The binder covers an exposed strand of its target, the regulatory chain of aspartate carbamoyltransferase from a Candidatus Diapherotrites archaeon, along with a nearby helix and an acidic loop. It has 65 residues and lays its third strand alongside the target's, with its own helix next to the pair.

Target sequence: MNKDDIRLTPISNGTVLDHLPVGTALRIIEILGLEKAEDAVTVAINTESKSLGRKDLMFIEGKALTKEEIDKIGLIAENGTMNIIEKKEVKKKEKISLPKQASGLIKCVNPKCITNIESLPTKFTLTQNPLKAKCQYCEKTISGEEIFKAIQ

Starting binder sequence: MSEEEAKELVEKIVERFLEFAKKYKNLKELIIDYDNGDLFVSLSYEKDKNKEVRLSIYISRSSSN

Computed backbone of the complex, before any changes:
């Protein structure tokens, strides 16, 4: 397979994630379980970007992202661009944003938290600059890499 | 993301893809290519008689900005 063909292969229907911070595309593969995707997935990591200098870029054939999936991606790739592709055309372009609350998206790292003991849905309050997630049940706060590792 | 973290994630993703592809027993292609510091990984399997499923990862060599 010629790698130039990979870079230039358009998708017909699905999702293109653009303007991603470098390194987040690999994390998104894991978060969305794209190793198990039933259509093509192409990822360009650390590629040139006029606006960012460098970026990640993902082409996900045959998949419309759910609200839950978009929220998970927002935890690590805020300000990225989601392009919805239909019939090889961009039908809609949206900015990926951080939700105010993460409900059921993040596992609490405190093993004594009631959400772990009783298997309850988690709730985290998110704050920015820097990004932090505070558990609403046990008040444990996590940040940065801890958030990514806790996404469920 | 550091270079070591990226390598670890790529290895994990490839391993999971290969485990998933065993379900179909039709792994068609595994390409790992280094070209002037660029890394290209392409994995595919045949899901159905006329449908190939492909995962492609391209990592560009560059200095950090």
């Amino acid at each position: 397979m010629n790698k130039d063909d990979i870079r230039l292969t358009p998708i017909s229907n699905g999702t293109v994630l653009d303007h991603l911070p470098v390194g987040t595309a690999l994390r998104i593969i894991e978060i969305l379980g794209l190793e198990k995707a039933e259509d093509a997935v192409t990822v360009a990591i650390n590629t040139e970007s006029k606006s960012l200098g460098r970026k990640d870029l993902m082409f996900i054939e045959g998949k419309a992202l759910t609200k839950e999936e978009i929220d998970k991606i927002g935890l690590i790739a805020e300000n990225g661009t989601m392009n919805i592709i239909e019939k090889k055309e961009v039908k809609k372009k949206e900015k990926i944003s951080l939700p105010k609350q993460a409900s059921g998206l993040i596992k609490c790292v405190n093993p004594k938290c009631i959400t772990n003991i009783e298997s309850l849905p988690t709730k985290f309050t998110l704050t920015q600059n820097p990004l932090k997630a505070k558990c609403q049940y046990c008040e444990k706060t996590i940040s940065g890499e801890e958030i990514f590792k806790a996404i469920q | 993301m550091s270079e070591e973290e990226a390598k670890e994630l790529v290895e994990k993703i490839v391993e999971r893809f290969l485990e998933f592809a065993k379900k179909y027993k039709n792994l068609k292609e595994l390409i790992i290519d280094y070209d002037n510091g660029d890394l290209f990984v392409s994995l595919s399997y045949e899901k159905d008689k006329n449908k190939e499923v492909r995962l492609s990862i391209y990592i560009s060599r560059s200095s950090s900005n």

Every structure here is predicted, and each verdict on binding is computed from those structures rather than measured. All mutations are in the binder, and each design is compared with the parent sequence, the best one found up to that point.

## Design 1: K51R and I59L

Q: In the binder's third strand, K51 forms a salt bridge with target D39 and a hydrogen bond to the backbone of target E38, while I59 rests against target I45. What do K51R and I59L do together?

A: The design ranks lower and is set aside. The model cannot place the binder reliably, so there are no new contacts to interpret, and neither mutation can be blamed individually.

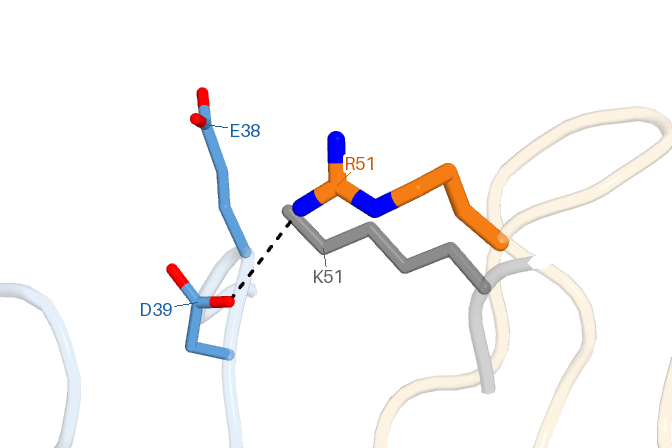
K51R beside target E38 and D39, with the old side chain in gray, the new one in orange and target residues in blue. In every panel, a dashed line is a polar contact in that particular model; a bond that most other predictions lack is treated as absent in the text.

## Design 2: A6Y and I59V

Q: Helix residue A6 grazes target L26, and I59 rests against target I45. How does the combination of A6Y and I59V fare?

A: Predicted affinity rises, and both mutations enter the parent sequence. V59 still meets target I45, while Y6 brushes target N46. The binder shifts: its I13 reaches target I45, its F20 reaches target I29, and its K23 forms a salt bridge with target E35. Binder M1 leaves target G23 and R27, and binder L9 leaves target L26. The new seating may explain the gain, but the credit cannot be divided between the mutations.

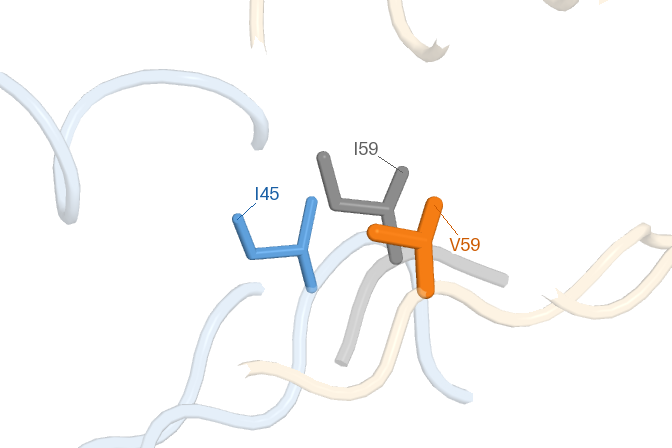
I59V beside target I45.

## Design 3: Y24V

Q: Loop residue Y24 lies against target E35 and hydrogen-bonds to its backbone. What follows from Y24V?

A: The design outperforms its parent in silico, so V24 stays. Valine only skims target E35, and the salt bridge from binder K23 disappears. These losses do not explain the gain, though a smaller residue may fit this edge more easily.

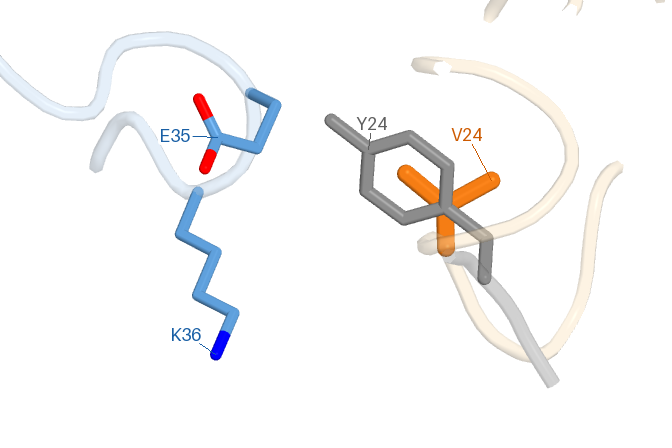
Y24V with target E35 and K36.

## Design 4: F40M

Q: F40, in the second strand, contacts target K3 and I6. How does F40M compare?

A: The ranking holds about level, and F40 is retained. Methionine keeps the contact with target I6 but not K3, suggesting that the ring adds little here.

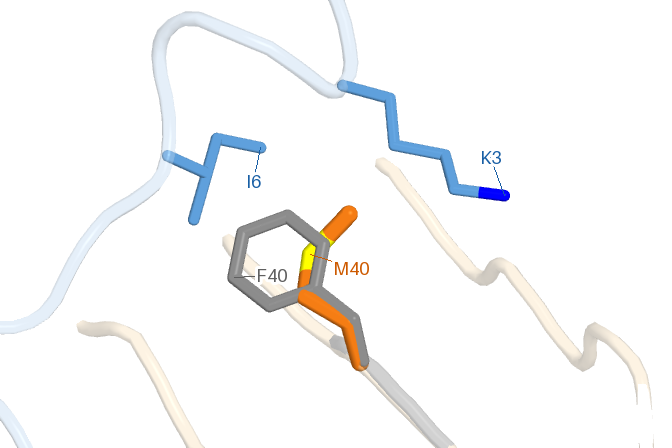
F40M with target K3 and I6.

## Design 5: R54I

Q: R54, in the third strand, pairs with target V41 through a backbone hydrogen bond. What is the effect of R54I?

A: The calculation disfavors it, and R54 remains. The backbone bond survives. Binder K47 loses its contact with target E38 and takes over from binder Y45 in hydrogen-bonding to the backbone of target A37. This rearrangement may contribute, but the cause is unclear.

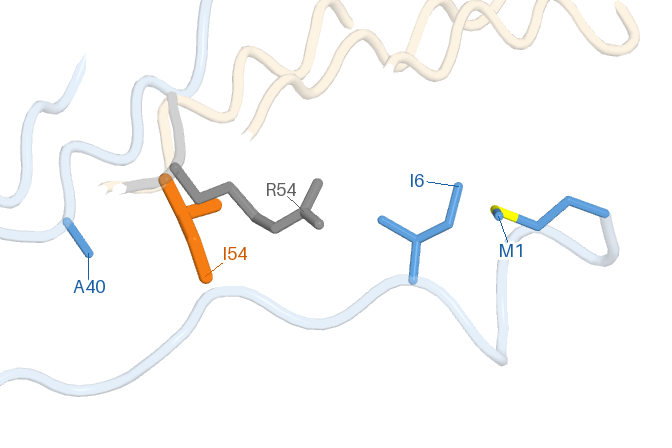
R54I with target M1, I6 and A40.

## Design 6: F20H and S62E

Q: Helix residue F20 sits against target I29 and E35, and loop residue S62 lightly contacts target N46 and R54. What happens with F20H and S62E?

A: By the model, this design is less likely to bind, and both mutations are dropped. H20 loses target I29 and only grazes E35, while E62 settles against target R54. Losing nonpolar contact at position 20 is a plausible cause, although the pairing leaves that unproven.

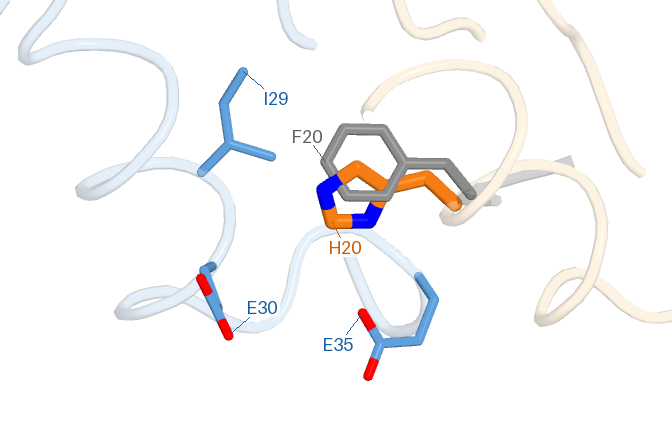
F20H with target I29, E30 and E35.

## Design 7: K23R

Q: Helix residue K23 leans on target E35. Where does K23R rank?

A: It roughly ties with the parent sequence, which is kept. Arginine makes fainter contact with target E35 but preserves the positive charge, so the two may be interchangeable here.

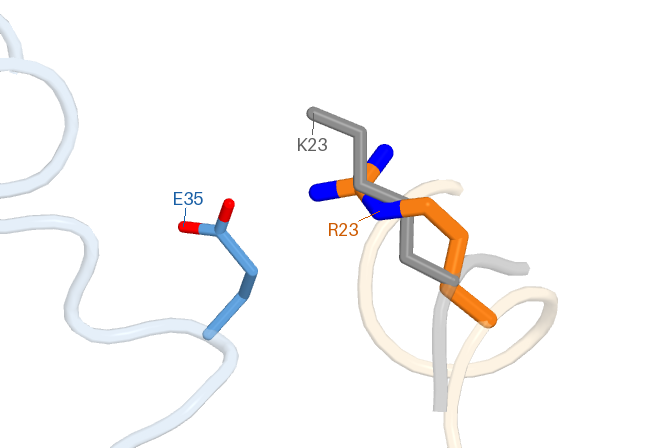
K23R beside target E35.

## Design 8: I57M

Q: I57, in the third strand, nestles against target V43 and I45. What does I57M do?

A: Predicted affinity is essentially unchanged, and I57 stays. Methionine keeps both contacts and also reaches target L26. This nonpolar patch seems to accept either hydrophobic shape, without rewarding the extra reach.

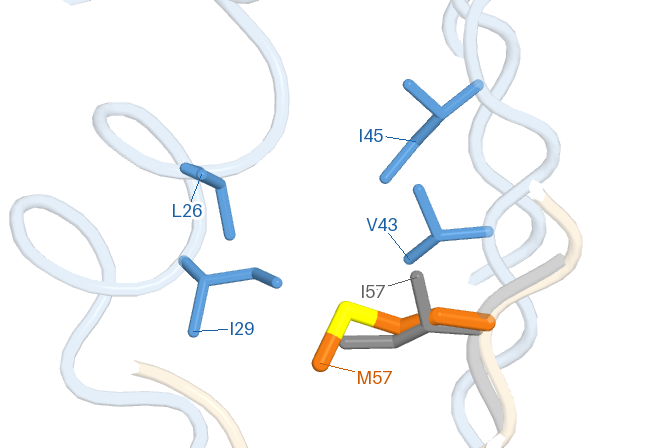
I57M among target L26, I29, V43 and I45.

## Design 9: I31H

Q: I31, in the first strand, makes only glancing contact with target M1. How does I31H fare?

A: It is favored by the calculation and joins the parent sequence. Histidine has no lasting contact with the target, and binder Y45 loses its hydrogen bond to the backbone of target A37. The contacts leave the gain unexplained; it may arise within the binder itself.

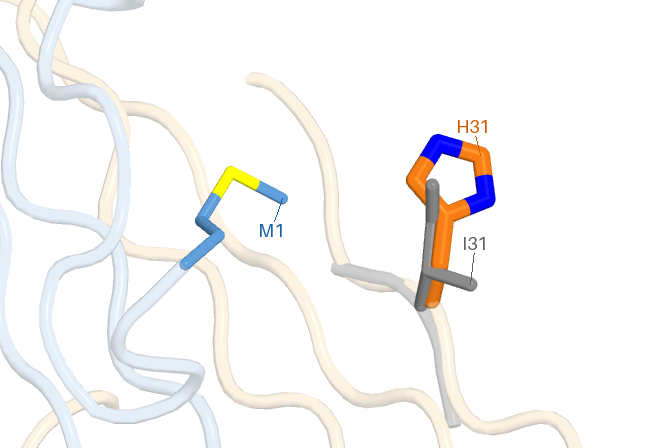
I31H near target M1.

## Design 10: K51R

Q: K51 now just brushes target E38 and D39. What does K51R do on its own?

A: The design ranks about the same, so lysine is retained. R51 forms a salt bridge with target E38, binder K47 hydrogen-bonds to the backbone of target A37, and binder Y58 meets target I6. Either positive residue appears to suit the acidic loop, and the added contacts bring no clear advantage.

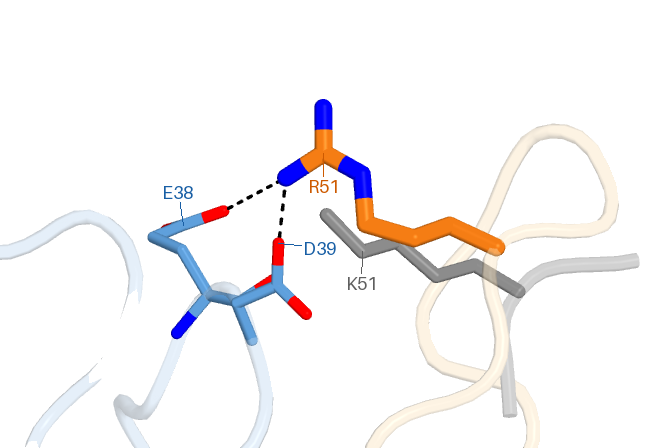
K51R with target E38 and D39.

## Design 11: K51N and S63N

Q: K51 sits at the fringe of target E38 and D39, while S63, in the binder's tail, has no stable target contact. What comes of K51N with S63N?

A: The pair underperforms in silico and is discarded. Neither asparagine keeps hold of the target, and the binder sits differently. Removing a positive charge near the acidic loop may be responsible, but S63N could also contribute.

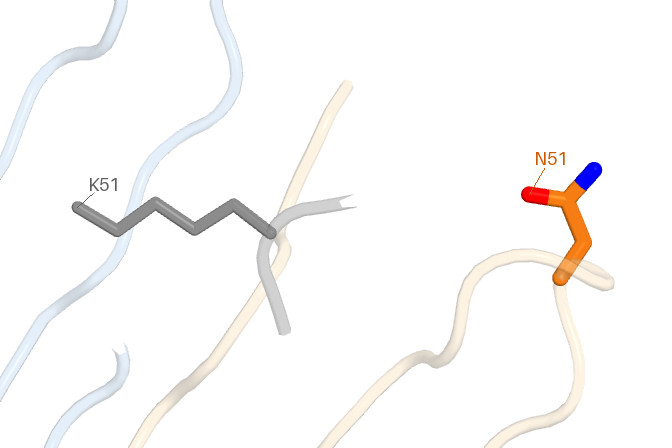
K51N, with the old binder laid onto the new pose and no target residue near enough to draw.

## Design 12: I13K

Q: Helix residue I13 rests against target L26 and I45. What is the result of I13K?

A: Predicted affinity falls sharply, and the parent sequence stands. Lysine reaches the same two residues, but binder L9 loses target I45, while binder Y45 regains its bond to the backbone of target A37. The likely cost is placing a long, charged side chain against a nonpolar surface.

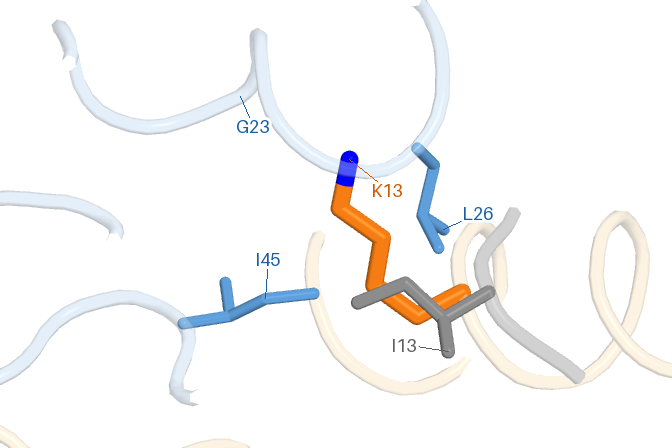
I13K with target G23, L26 and I45.

## Design 13: I57E

Q: I57 lies against target V43 and I45. How does I57E compare?

A: It ranks far lower and is rejected. The model finds no dependable placement for the binder. Since methionine is tolerated here, the trouble is probably a carboxylate shielded from water with no partner for its charge.

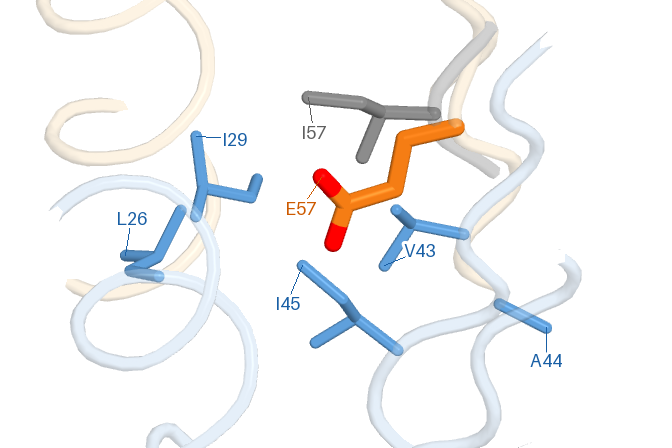
I57E laid onto the earlier design's pose, with target L26, I29, V43, A44 and I45.

## Design 14: Y6S

Q: Helix residue Y6 makes only light contact with target N46. What does Y6S do?

A: The model makes this design much less likely to bind, so Y6 stays. Serine has no persistent target contact, and binder L9 comes away from target I45. The tyrosine's bulk may position the helix so that its neighbors can reach the target.

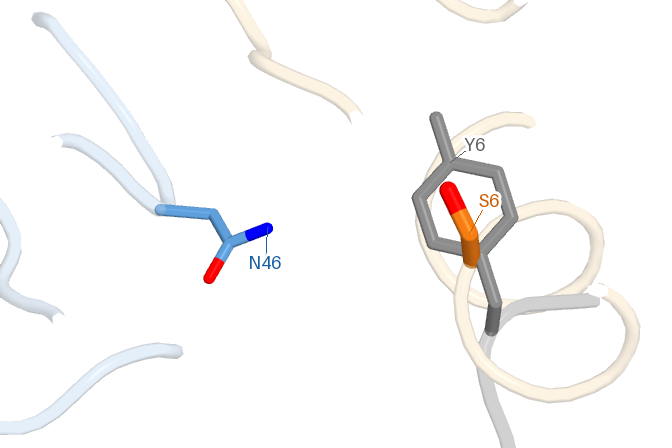
Y6S near target N46.

## Design 15: Y58N

Q: Y58, in the third strand, covers target T42 and forms backbone hydrogen bonds with target V43 and I45. What follows from Y58N?

A: The design ranks below its parent, which is kept. The backbone bonds persist, but the contact with target T42 goes. The ring probably adds useful packing across the paired strands, and asparagine is also generally less suited to a strand.

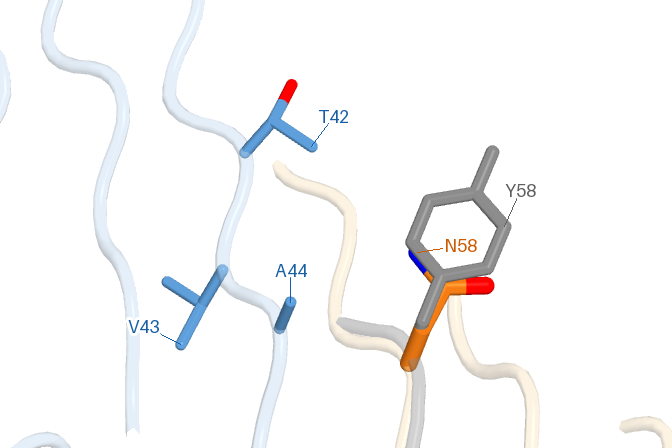
Y58N with target T42, V43 and A44.

## Design 16: Y6N

Q: Y6 skims target N46. How does Y6N fare?

A: Predicted affinity falls, and tyrosine is retained. Asparagine makes no stable target contact, and although binder M1 reaches target N46, binder L9 again loses target I45. Both smaller, polar replacements share that loss, which supports an indirect role for the ring.

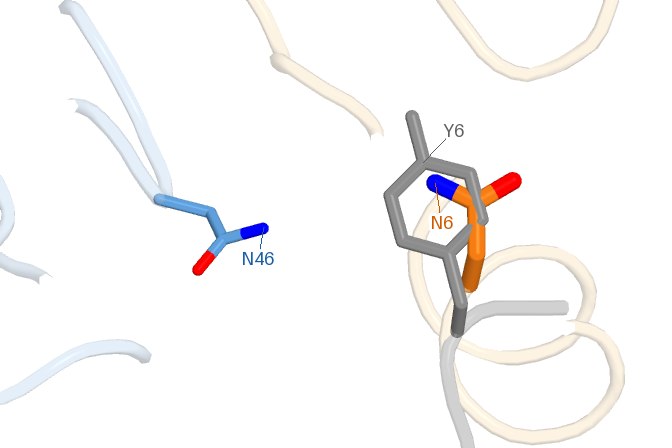
Y6N near target N46.

## Design 17: K51M

Q: K51 grazes target E38 and D39. What is the effect of K51M?

A: The calculation strongly disfavors it, and K51 remains. Methionine has no lasting target contact. Gains elsewhere do not compensate: binder K23 forms a salt bridge with target E35, binder Y45 bonds to the backbone of target A37, and binder V53 meets target E38. Methionine resembles lysine in shape but is neutral, so with arginine tolerated and the asparagine design disfavored, positive charge seems to be what matters.

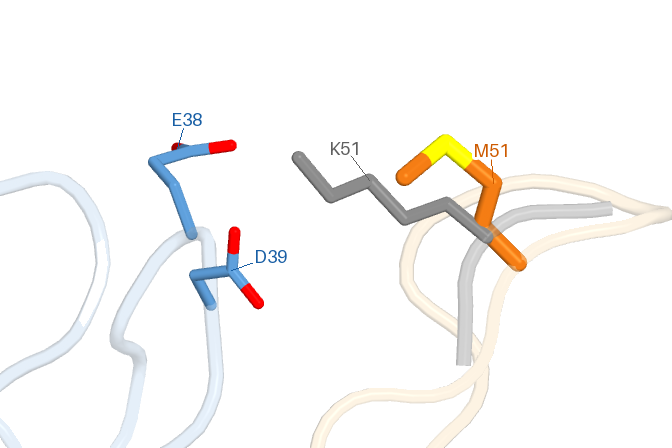
K51M with target E38 and D39.

## Design 18: I13T

Q: I13 contacts target L26 and I45. Where does I13T rank?

A: It ranks higher and becomes the parent sequence. Threonine keeps target L26 but gives up I45, so added contact cannot explain the gain. Taken with the lysine result, this suggests that a compact, uncharged side chain fits best, even one that is partly polar.

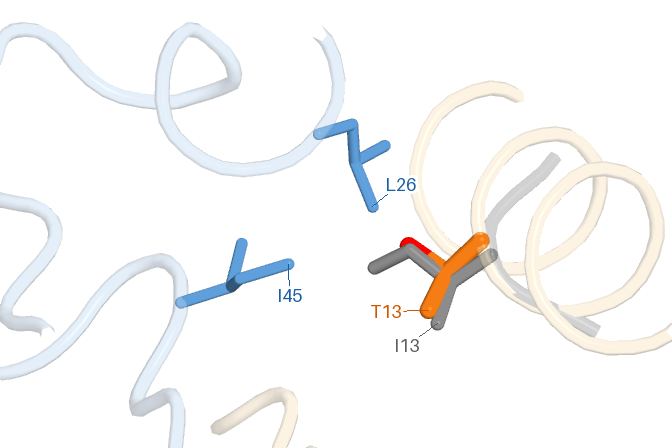
I13T with target L26 and I45.

## Design 19: R61P

Q: R61, just past the third strand, lightly contacts target N46 and R54. What does R61P do?

A: The computed outcome is about even, and R61 is retained. The proline's backbone accepts a hydrogen bond from target R54, with no evident benefit. The arginine side chain seems to contribute little here.

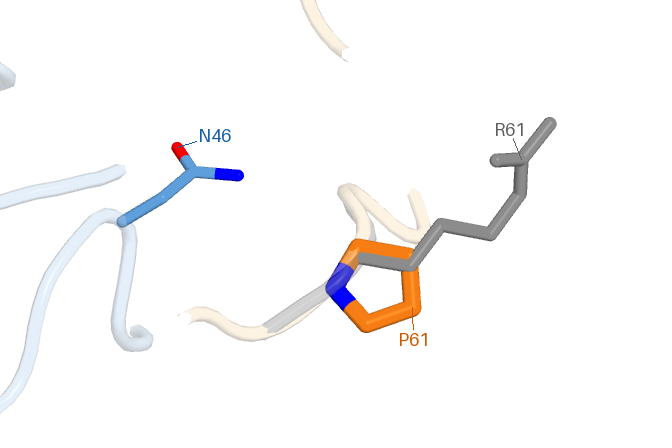
R61P near target N46.

## What this target wants from a binder

The best design overall is design 18, which carries A6Y, I13T, Y24V, I31H and I59V. It ranks far above the starting sequence, and the model is confident of its interface.

Final binder sequence: MSEEEYKELVEKTVERFLEFAKKVKNLKELHIDYDNGDLFVSLSYEKDKNKEVRLSIYVSRSSSN

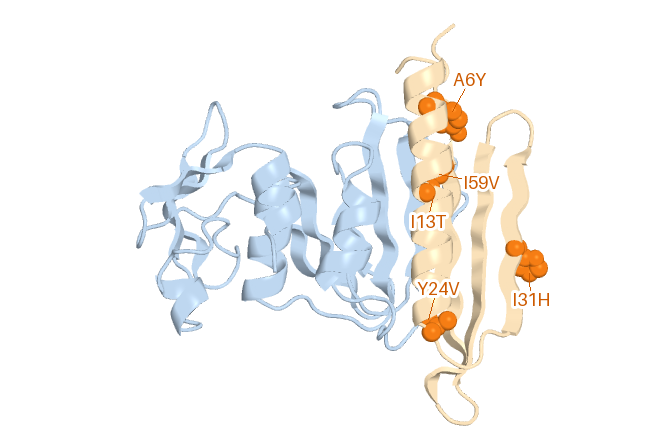
The whole final complex, with the target in pale blue, the binder in pale orange and side chains that differ from the start as orange spheres.

The predictions favor a binder whose R54, S56, Y58 and S60 pair through their backbones with target V41, V43 and I45. Side chains matter along this strand too: a hydrophobic residue at binder position 57, either isoleucine or methionine, suits target V43 and I45, and tyrosine at 58 covers target T42. Binder V59 and L9 add nonpolar contact with target I45.

On the binder's helix, the calculations prefer bulky tyrosine at position 6 and compact threonine at 13, facing target L26. Phenylalanine at 20 covers target I29, L34 and E35, although its value is not tested alone. Near the acidic target E38 and D39, binder position 51 does best with lysine or arginine. Valine at 24 and histidine at 31 are also favored, for reasons the contacts do not reveal.

The predictions argue against lysine at binder position 13 or glutamate at 57, where charge meets the nonpolar patch. They also disfavor small polar residues at 6, asparagine at 58, isoleucine at 54 and loss of the positive charge at 51. Extra contacts alone do not reliably raise predicted affinity.